Editing a minibinder against a Thermotoga maritima enzyme

The target is 2-C-methyl-D-erythritol 2,4-cyclodiphosphate synthase from Thermotoga maritima.

Target sequence: MESDPMFIGFGYDRHPLVEGRRLVLAGVEIDAPLGSLGHSDGDVLSHAIIDALLGAGCLGDIGTWFPETKEYKDANSLDLLKETVKILEERGFSVVNVDATVVASIVKLSPYREKIVENLKSALETSRVNVKFKSGNTLGFEGEERGISAYAVCLVEEKGCTKST

Starting binder sequence: QDALRRLVAFLEREAEEINESADSDDPLVQEINRYIRYAALDLEDGDDEEVAIYARQIIRLIREFARQ

Predicted structure:
Amino acid sequence: MESDPMFIGFGYDRHPLVEGRRLVLAGVEIDAPLGSLGHSDGDVLSHAIIDALLGAGCLGDIGTWFPETKEYKDANSLDLLKETVKILEERGFSVVNVDATVVASIVKLSPYREKIVENLKSALETSRVNVKFKSGNTLGFEGEERGISAYAVCLVEEKGCTKST
Amino acid sequence: QDALRRLVAFLEREAEEINESADSDDPLVQEINRYIRYAALDLEDGDDEEVAIYARQIIRLIREFARQ
Repeated sequence: MESDPMFIGFGYDRHPLVEGRRLVLAGVEIDAPLGSLGHSDGDVLSHAIIDALLGAGCLGDIGTWFPETKEYKDANSLDLLKETVKILEERGFSVVNVDATVVASIVKLSPYREKIVENLKSALETSRVNVKFKSGNTLGFEGEERGISAYAVCLVEEKGCTKST
Repeated sequence: QDALRRLVAFLEREAEEINESADSDDPLVQEINRYIRYAALDLEDGDDEEVAIYARQIIRLIREFARQ
């Protein structure tokens, strides 16, 4: 018996860090002196994962599905991630695993890891979720605290799909 | 109130002058235009804090463009 086909996706996002904004990662508010600037809540981690999932499904990118319009102003990106999972499920995909890295120097993120991972496991409907935190090592925009970035890779499985033709 | 509306209108005019003379593919020009759109939306919503945040970033980007 052949296994169901699996597909990879990759996502990347970055946002400027500015005064007056909150810093949010996978729906978790981080106590920090700066936050992410963006049309949504600026949650780079959720955004990178959304792009990875859409990529794995050959469905375009976050801007296609959640454009920067009035409807999505200040959007909760974790809710957009949950919607993305539903989109994949409607097309016969399920999330197998997600591995992500956040690069930030503004604050230690490790104290938030458990809550971040718990939120992602719930949104992605899998226990196979890992998140790594790296500093910018004083280099570039991450190391200079001017921005925050995230990278994500995912594996999805196409269940029971038999292509006609 | 009217002060933020006048500020955004001023920044829109500055951005128009830049767009008339600059390469449309310039990343600074693209980001200036993007933030202008966001500031205009926040102004319509009466979201004064967000307008002020974007206005400061637009001013910074315009100054960076002028130094090119």

The structures and binding effects described here, however plausible, are computed and have not been measured.

1. The starting binder is the first template, the best design so far on which edits are made. L4 and I18 sit in its helix 1 and D42 in helix 2, with no reliable placement on the target. Does the L4A+I18V+D42A variant retain less predicted affinity than the template? No, it retains about the same. The smaller side chains leave the pose unresolved, and the edits are dropped.

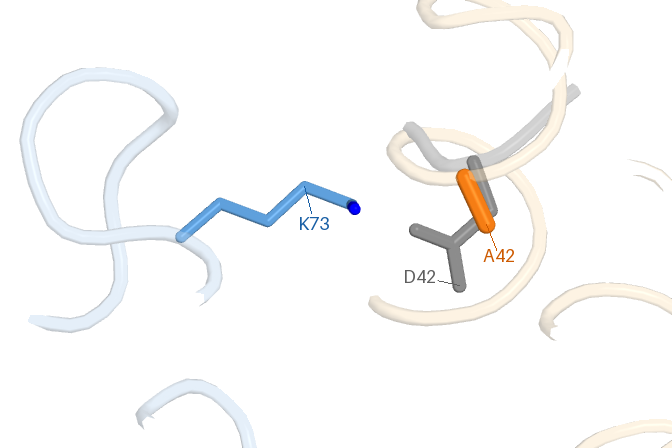
D42A near target K73, with the old side chain gray, the new one orange and target residues blue. Here and below, any dashes link polar atoms that lie close in one sampled model; only those that persist from model to model count as bonds in the text.

2. Binder E50 and R63 lie in helix 3, with no dependable contacts. Would E50D+R63E be a gain or a loss for predicted binding? Neither one. Shortening an acid and reversing a charge leave the placement uncertain, and the template stands.

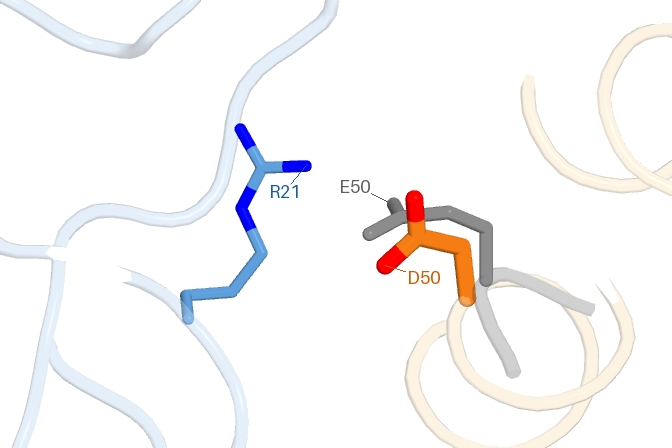
E50D beside target R21.

3. Binder L41, in helix 2, has no clear partner. Would L41Y disrupt modelled binding? No, it enhances binding slightly, and the edit is kept. Tyrosine offers a broad ring and a hydroxyl, but the pose is too doubtful to tie the gain to a contact.

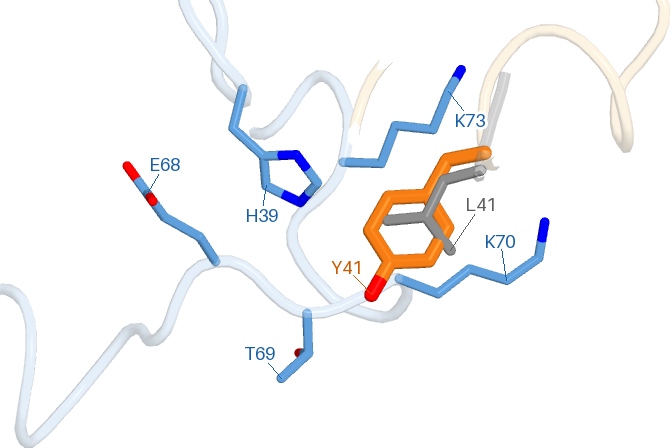
L41Y with target H39, E68, T69, K70 and K73.

4. Binder R34 and D45 are charged helix 2 residues whose partners cannot be assigned. Does the R34N+D45E variant lose predicted affinity? No, affinity is roughly preserved. No trustworthy pose emerges, and neither edit is adopted.

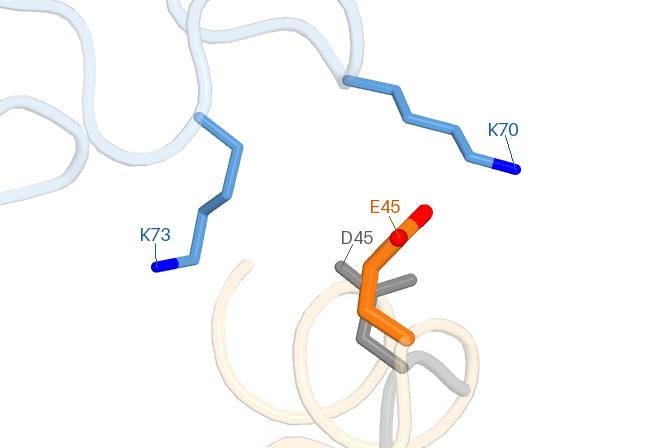
D45E with target K70 and K73.

5. D47 lies in a binder loop, its contacts likewise unknown. Does the D47W variant retain less computed affinity than the template? Yes, it retains less, so D47 stays. A small acid becomes a bulky aromatic, but no reliable contacts are available to explain the loss.

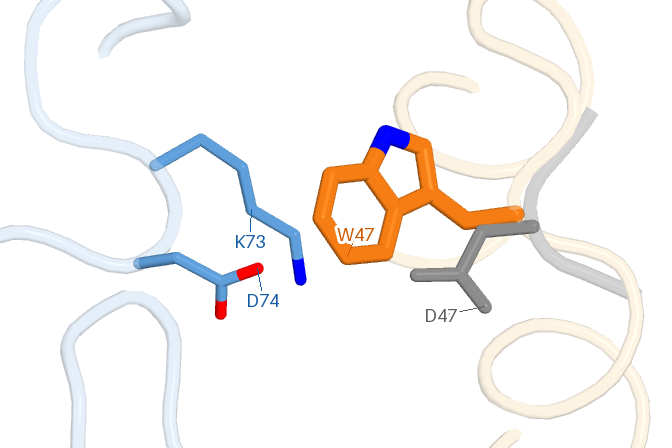
D47W with target K73 and D74.

6. Binder Y38, in helix 2, has no established contact. Would Y38F be a gain or a loss for predicted binding? A gain, and the variant becomes the template. The binder now takes a credible pose, with F38 resting against target H39 and E68. Only a hydroxyl has been removed, which suggests that this patch prefers a plain ring, perhaps because burying a polar group costs it favorable contact with water.

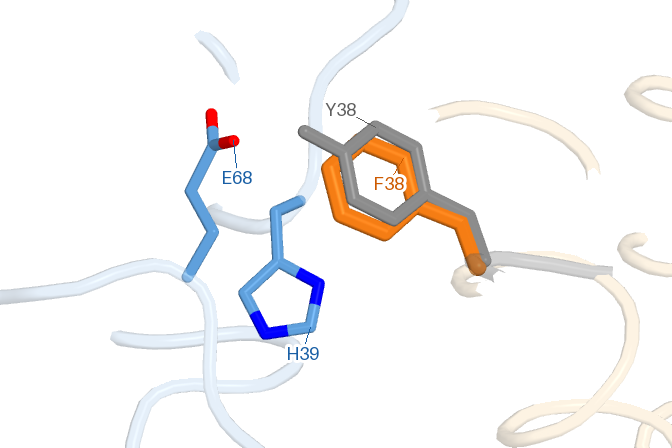
Y38F with target H39 and E68.

7. In this pose, binder R34 forms a salt bridge with target E68, while binder D47 pairs with target K73 and lies near the like-charged D74. Would R34N+D47K disrupt modelled binding? Yes, binding is weakened, and both edits are discarded. K47 pairs with target D74, and binder R37 gains a hydrogen bond to the E68 backbone. However, N34 has no lasting contact, and binder D45 also loses its bridge to K73. The new interactions apparently fail to repay the lost ones, though neither edit can be blamed alone.

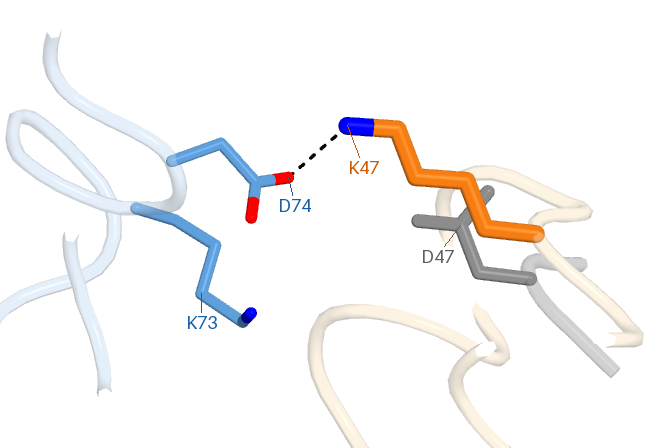
D47K with target K73 and D74.

8. Binder I53, in helix 3, nestles against target loop residues G20 and R21. Does the I53Y variant lose predicted affinity? Yes, a great deal is lost, and I53 stays. The binder no longer has a dependable pose. Glycine lets a neighbor approach the backbone closely, so a spot that fits isoleucine may have no room for a long, rigid ring.

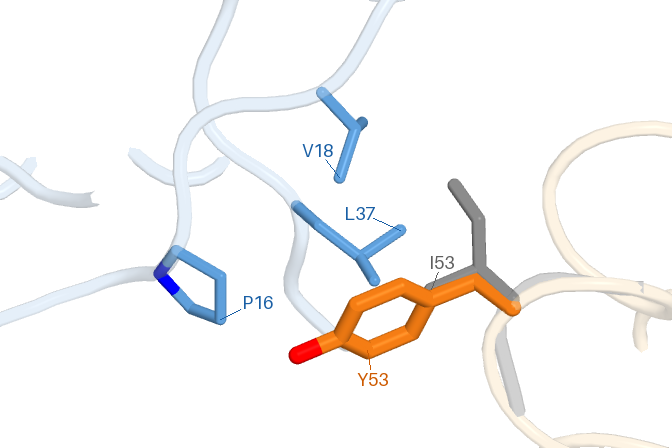
I53Y, with the old binder laid onto the new pose, alongside target P16, V18 and L37.

9. Binder F38 lies against target H39 and E68. In helix 3, Y54 touches target L37 and hydrogen bonds to the G38 backbone, while R56 grazes target E19. Does the F38Y+Y54T+R56H variant retain less predicted affinity than the template? Yes, far less, and it is set aside. The placement becomes uncertain. Undoing round 6 and removing the ring at 54 could both hurt packing, but the effects of the three edits cannot be separated.

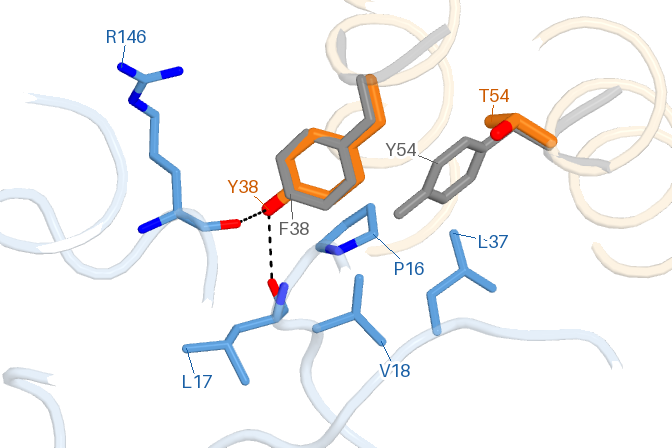
F38Y and Y54T, with the old binder laid onto the new pose, alongside target P16, L17, V18, L37 and R146.

10. Binder D42 forms a salt bridge with target K73, and binder Y54 meets target L37 and the G38 backbone. Would D42A+Y54F be a gain or a loss for computed binding? Neither one, so the template is unchanged. A42 only brushes K73, and F54 keeps the L37 contact without the hydrogen bond. Binder E50 gains packing against target R21, though both E50 and binder D45 now sit near the acidic target D74. The lost polar contacts seem either dispensable or offset by these shifts.

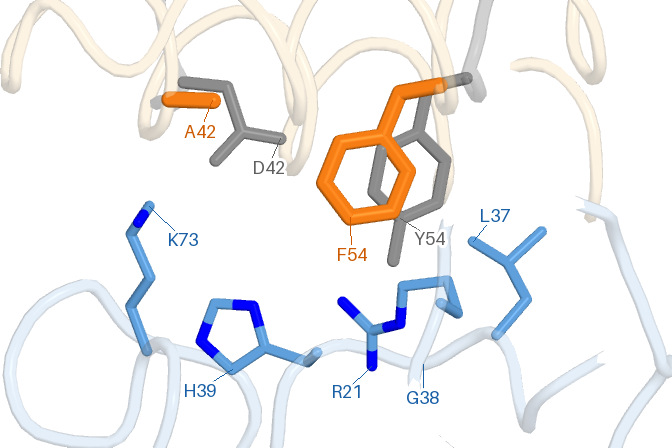
Y54F and D42A with target R21, L37, G38, H39 and K73.

11. Binder R34 still pairs with target E68. Would R34H disrupt predicted binding? Yes, binding is disrupted, and arginine stays. The pose becomes unreliable. Histidine is shorter and mostly uncharged, so it probably cannot sustain the salt bridge. That fits the loss with R34N in round 7, while the neutral result in round 4 comes from a template with no settled pose to lose.

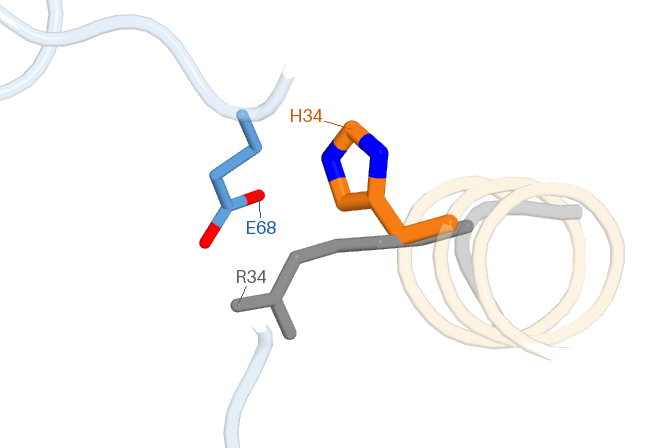
R34H beside target E68.

12. Binder D42 pairs with target K73, Y54 contacts target L37 and G38, and Q57 in helix 3 also leans on L37. Does the D42N+Y54F+Q57Y variant lose predicted affinity? No, it gains affinity, and all three edits carry forward. N42 lies along K73, F54 covers L37 and G38, and Y57 reaches target P16 as well as L37. An aromatic ring suits the nonpolar faces of proline and leucine, so wider packing is a plausible reason, but no variant isolates Q57Y.

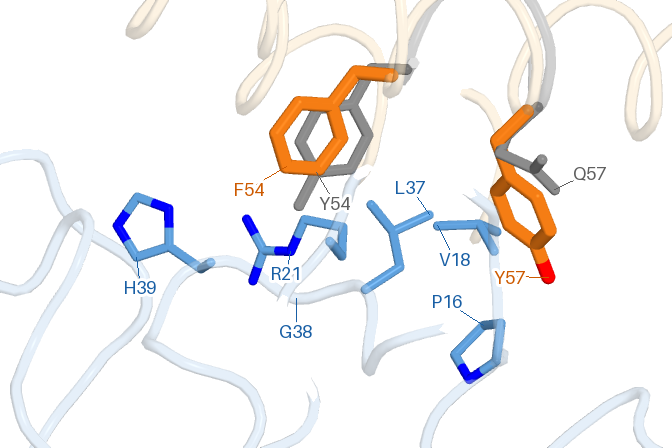
Y54F and Q57Y with target P16, V18, R21, L37, G38 and H39.

13. Binder D45 forms salt bridges with target K70 and K73, and binder I53 sits against target G20 and R21. Does the D45K+I53W variant retain less modelled affinity than the template? Yes, much less, and it is rejected. No convincing pose remains. A lysine facing lysines should be repelled, and tryptophan may crowd the spot where tyrosine fares badly in round 8. Either or both could be responsible.

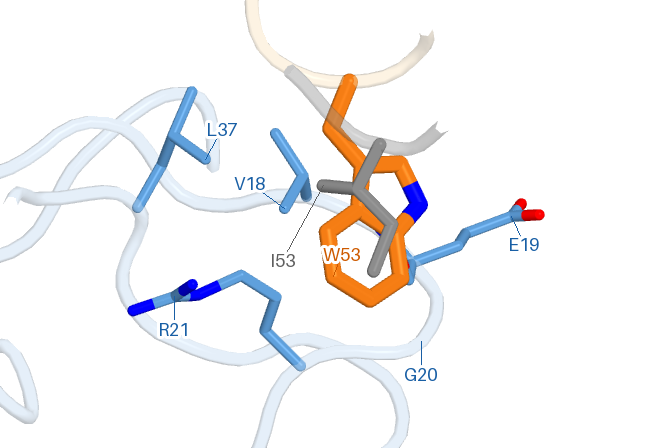
I53W with target V18, E19, G20, R21 and L37.

14. Binder V29, in helix 2, makes no persistent target contact. Binder E50 bridges to target R21 but lies near the acidic D74. Would V29A+E50Q be a gain or a loss for predicted binding? A slight gain, and both edits join the template. A29 also lacks a stable contact, while Q50 hydrogen bonds to R21. The neutral amide may keep that partner while escaping repulsion from D74, although a contribution from V29A cannot be excluded.

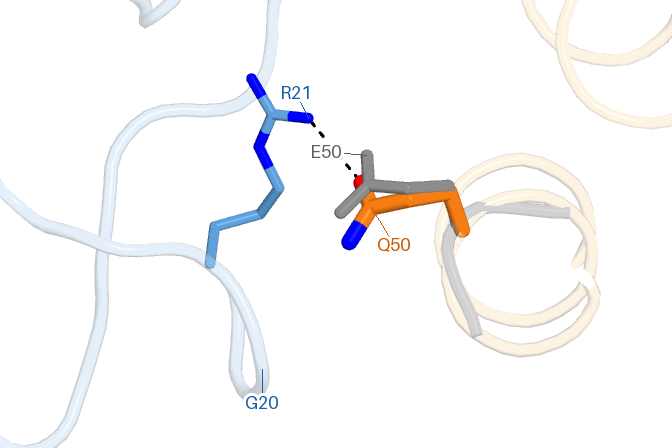
E50Q with target G20 and R21.

15. Binder F38 touches target H39 and E68. Binder N42 and D45 both press against target K73, adding a hydrogen bond and a salt bridge respectively. Would F38Y+N42E+D45Q disrupt computed binding? Yes, severely, and the template holds. Y38 meets target G38 and H39 and hydrogen bonds to E68, while E42 bridges to K73 but approaches target D74. Q45 loses its grip, binder Y41 leaves target H39 and T69, and binder I53 leaves target R21. The new polar bonds seem a poor trade for the lost contacts. Round 6 argues against Y38, but its share of this loss is unknown.

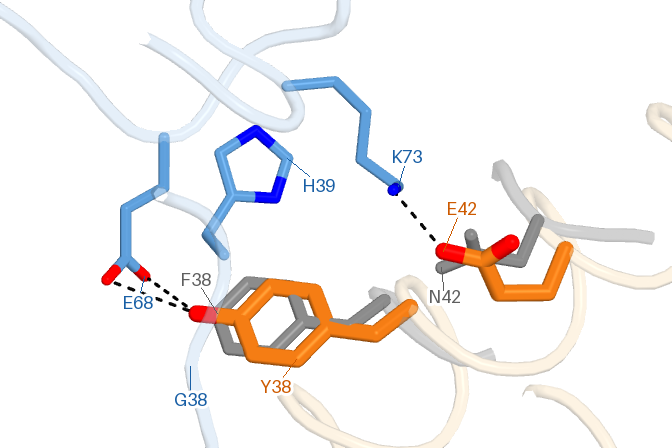
F38Y and N42E with target G38, H39, E68 and K73.

16. Binder Y35, in helix 2, rests on target L37, and binder F54 on target L37 and G38. Does the Y35N+F54Y variant lose predicted affinity? No, affinity is about the same, and the edits are not kept. N35 only skims L37, while Y54 keeps that contact and restores the hydrogen bond to the G38 backbone. Binder R37 and D45 gain salt bridges to target E68 and K70 respectively, as binder Y41 slips off K70. The gains and losses may cancel.

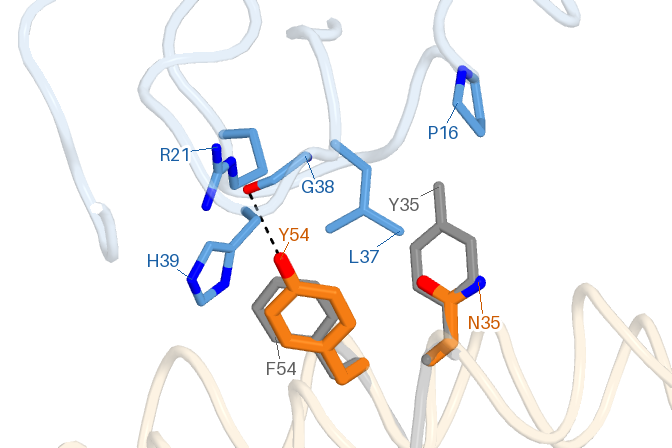
F54Y and Y35N with target P16, R21, L37, G38 and H39.

17. The template's Y35 still lies against target L37. Does the Y35I variant retain less predicted affinity than the template? Yes, it retains less, so tyrosine stays. I35 hardly reaches L37, and binder Y41 and N42 lose packing against target K73, although binder R34 and F38 gain some against target E68 and G38 respectively. Weaker contact with L37 cannot be the whole explanation, since N35 shares it in round 16 at no net cost. The shifts around K73 may matter, or F54Y may compensate in that round.

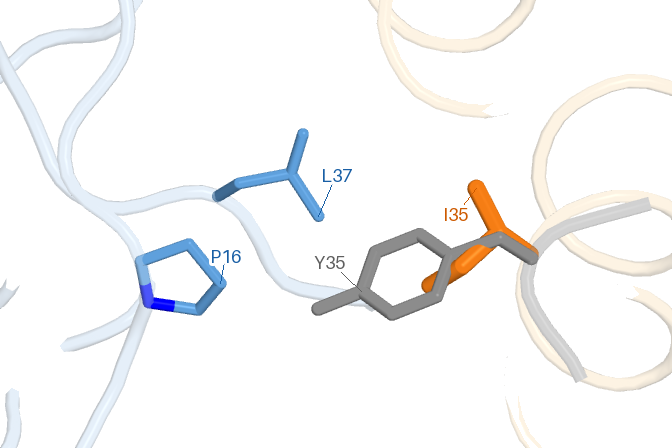
Y35I with target P16 and L37.

The best design overall is the template from round 14, carrying V29A+Y38F+L41Y+D42N+E50Q+Y54F+Q57Y. It is predicted to bind far better than the start, with moderate confidence in the modelled interface.

Final binder sequence: QDALRRLVAFLEREAEEINESADSDDPLAQEINRYIRFAAYNLEDGDDEQVAIFARYIIRLIREFARQ

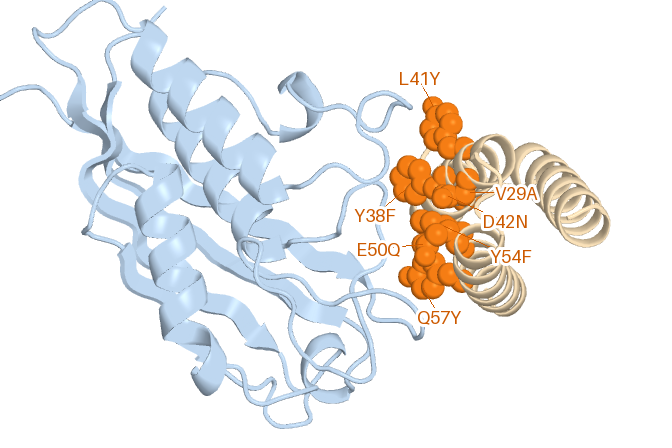
The whole final complex, with the target pale blue, the binder pale orange and side chains that differ from the start as orange spheres.

The predictions favor a binder that lays aromatic side chains from helices 2 and 3 across a site made mostly of target loops. Binder position 38 does better with phenylalanine than tyrosine against target H39 and E68. Tyrosine at 41, a slight improvement on leucine, spans target H39, T69, K70 and K73. Binder Y35, F54 and Y57 gather around target L37, with Y57 extending to P16, and position 54 appears to accept either phenylalanine or tyrosine. Position 53 favors the more compact isoleucine against target G20 and R21.

Around this packing, the favored design matches charges: binder R34 faces target E68, and binder E44 and D45 face target K70 and K73, though E44 is never varied. Neutral amides at binder 42 and 50 hydrogen bond to target K73 and R21 without adding negative charge near target D74. The predictions argue against a large ring at 53, a ring hydroxyl at 38, isoleucine at 35 and replacement of R34 or D47. They also disfavor giving up the acid at 45, although that evidence comes only from combined edits.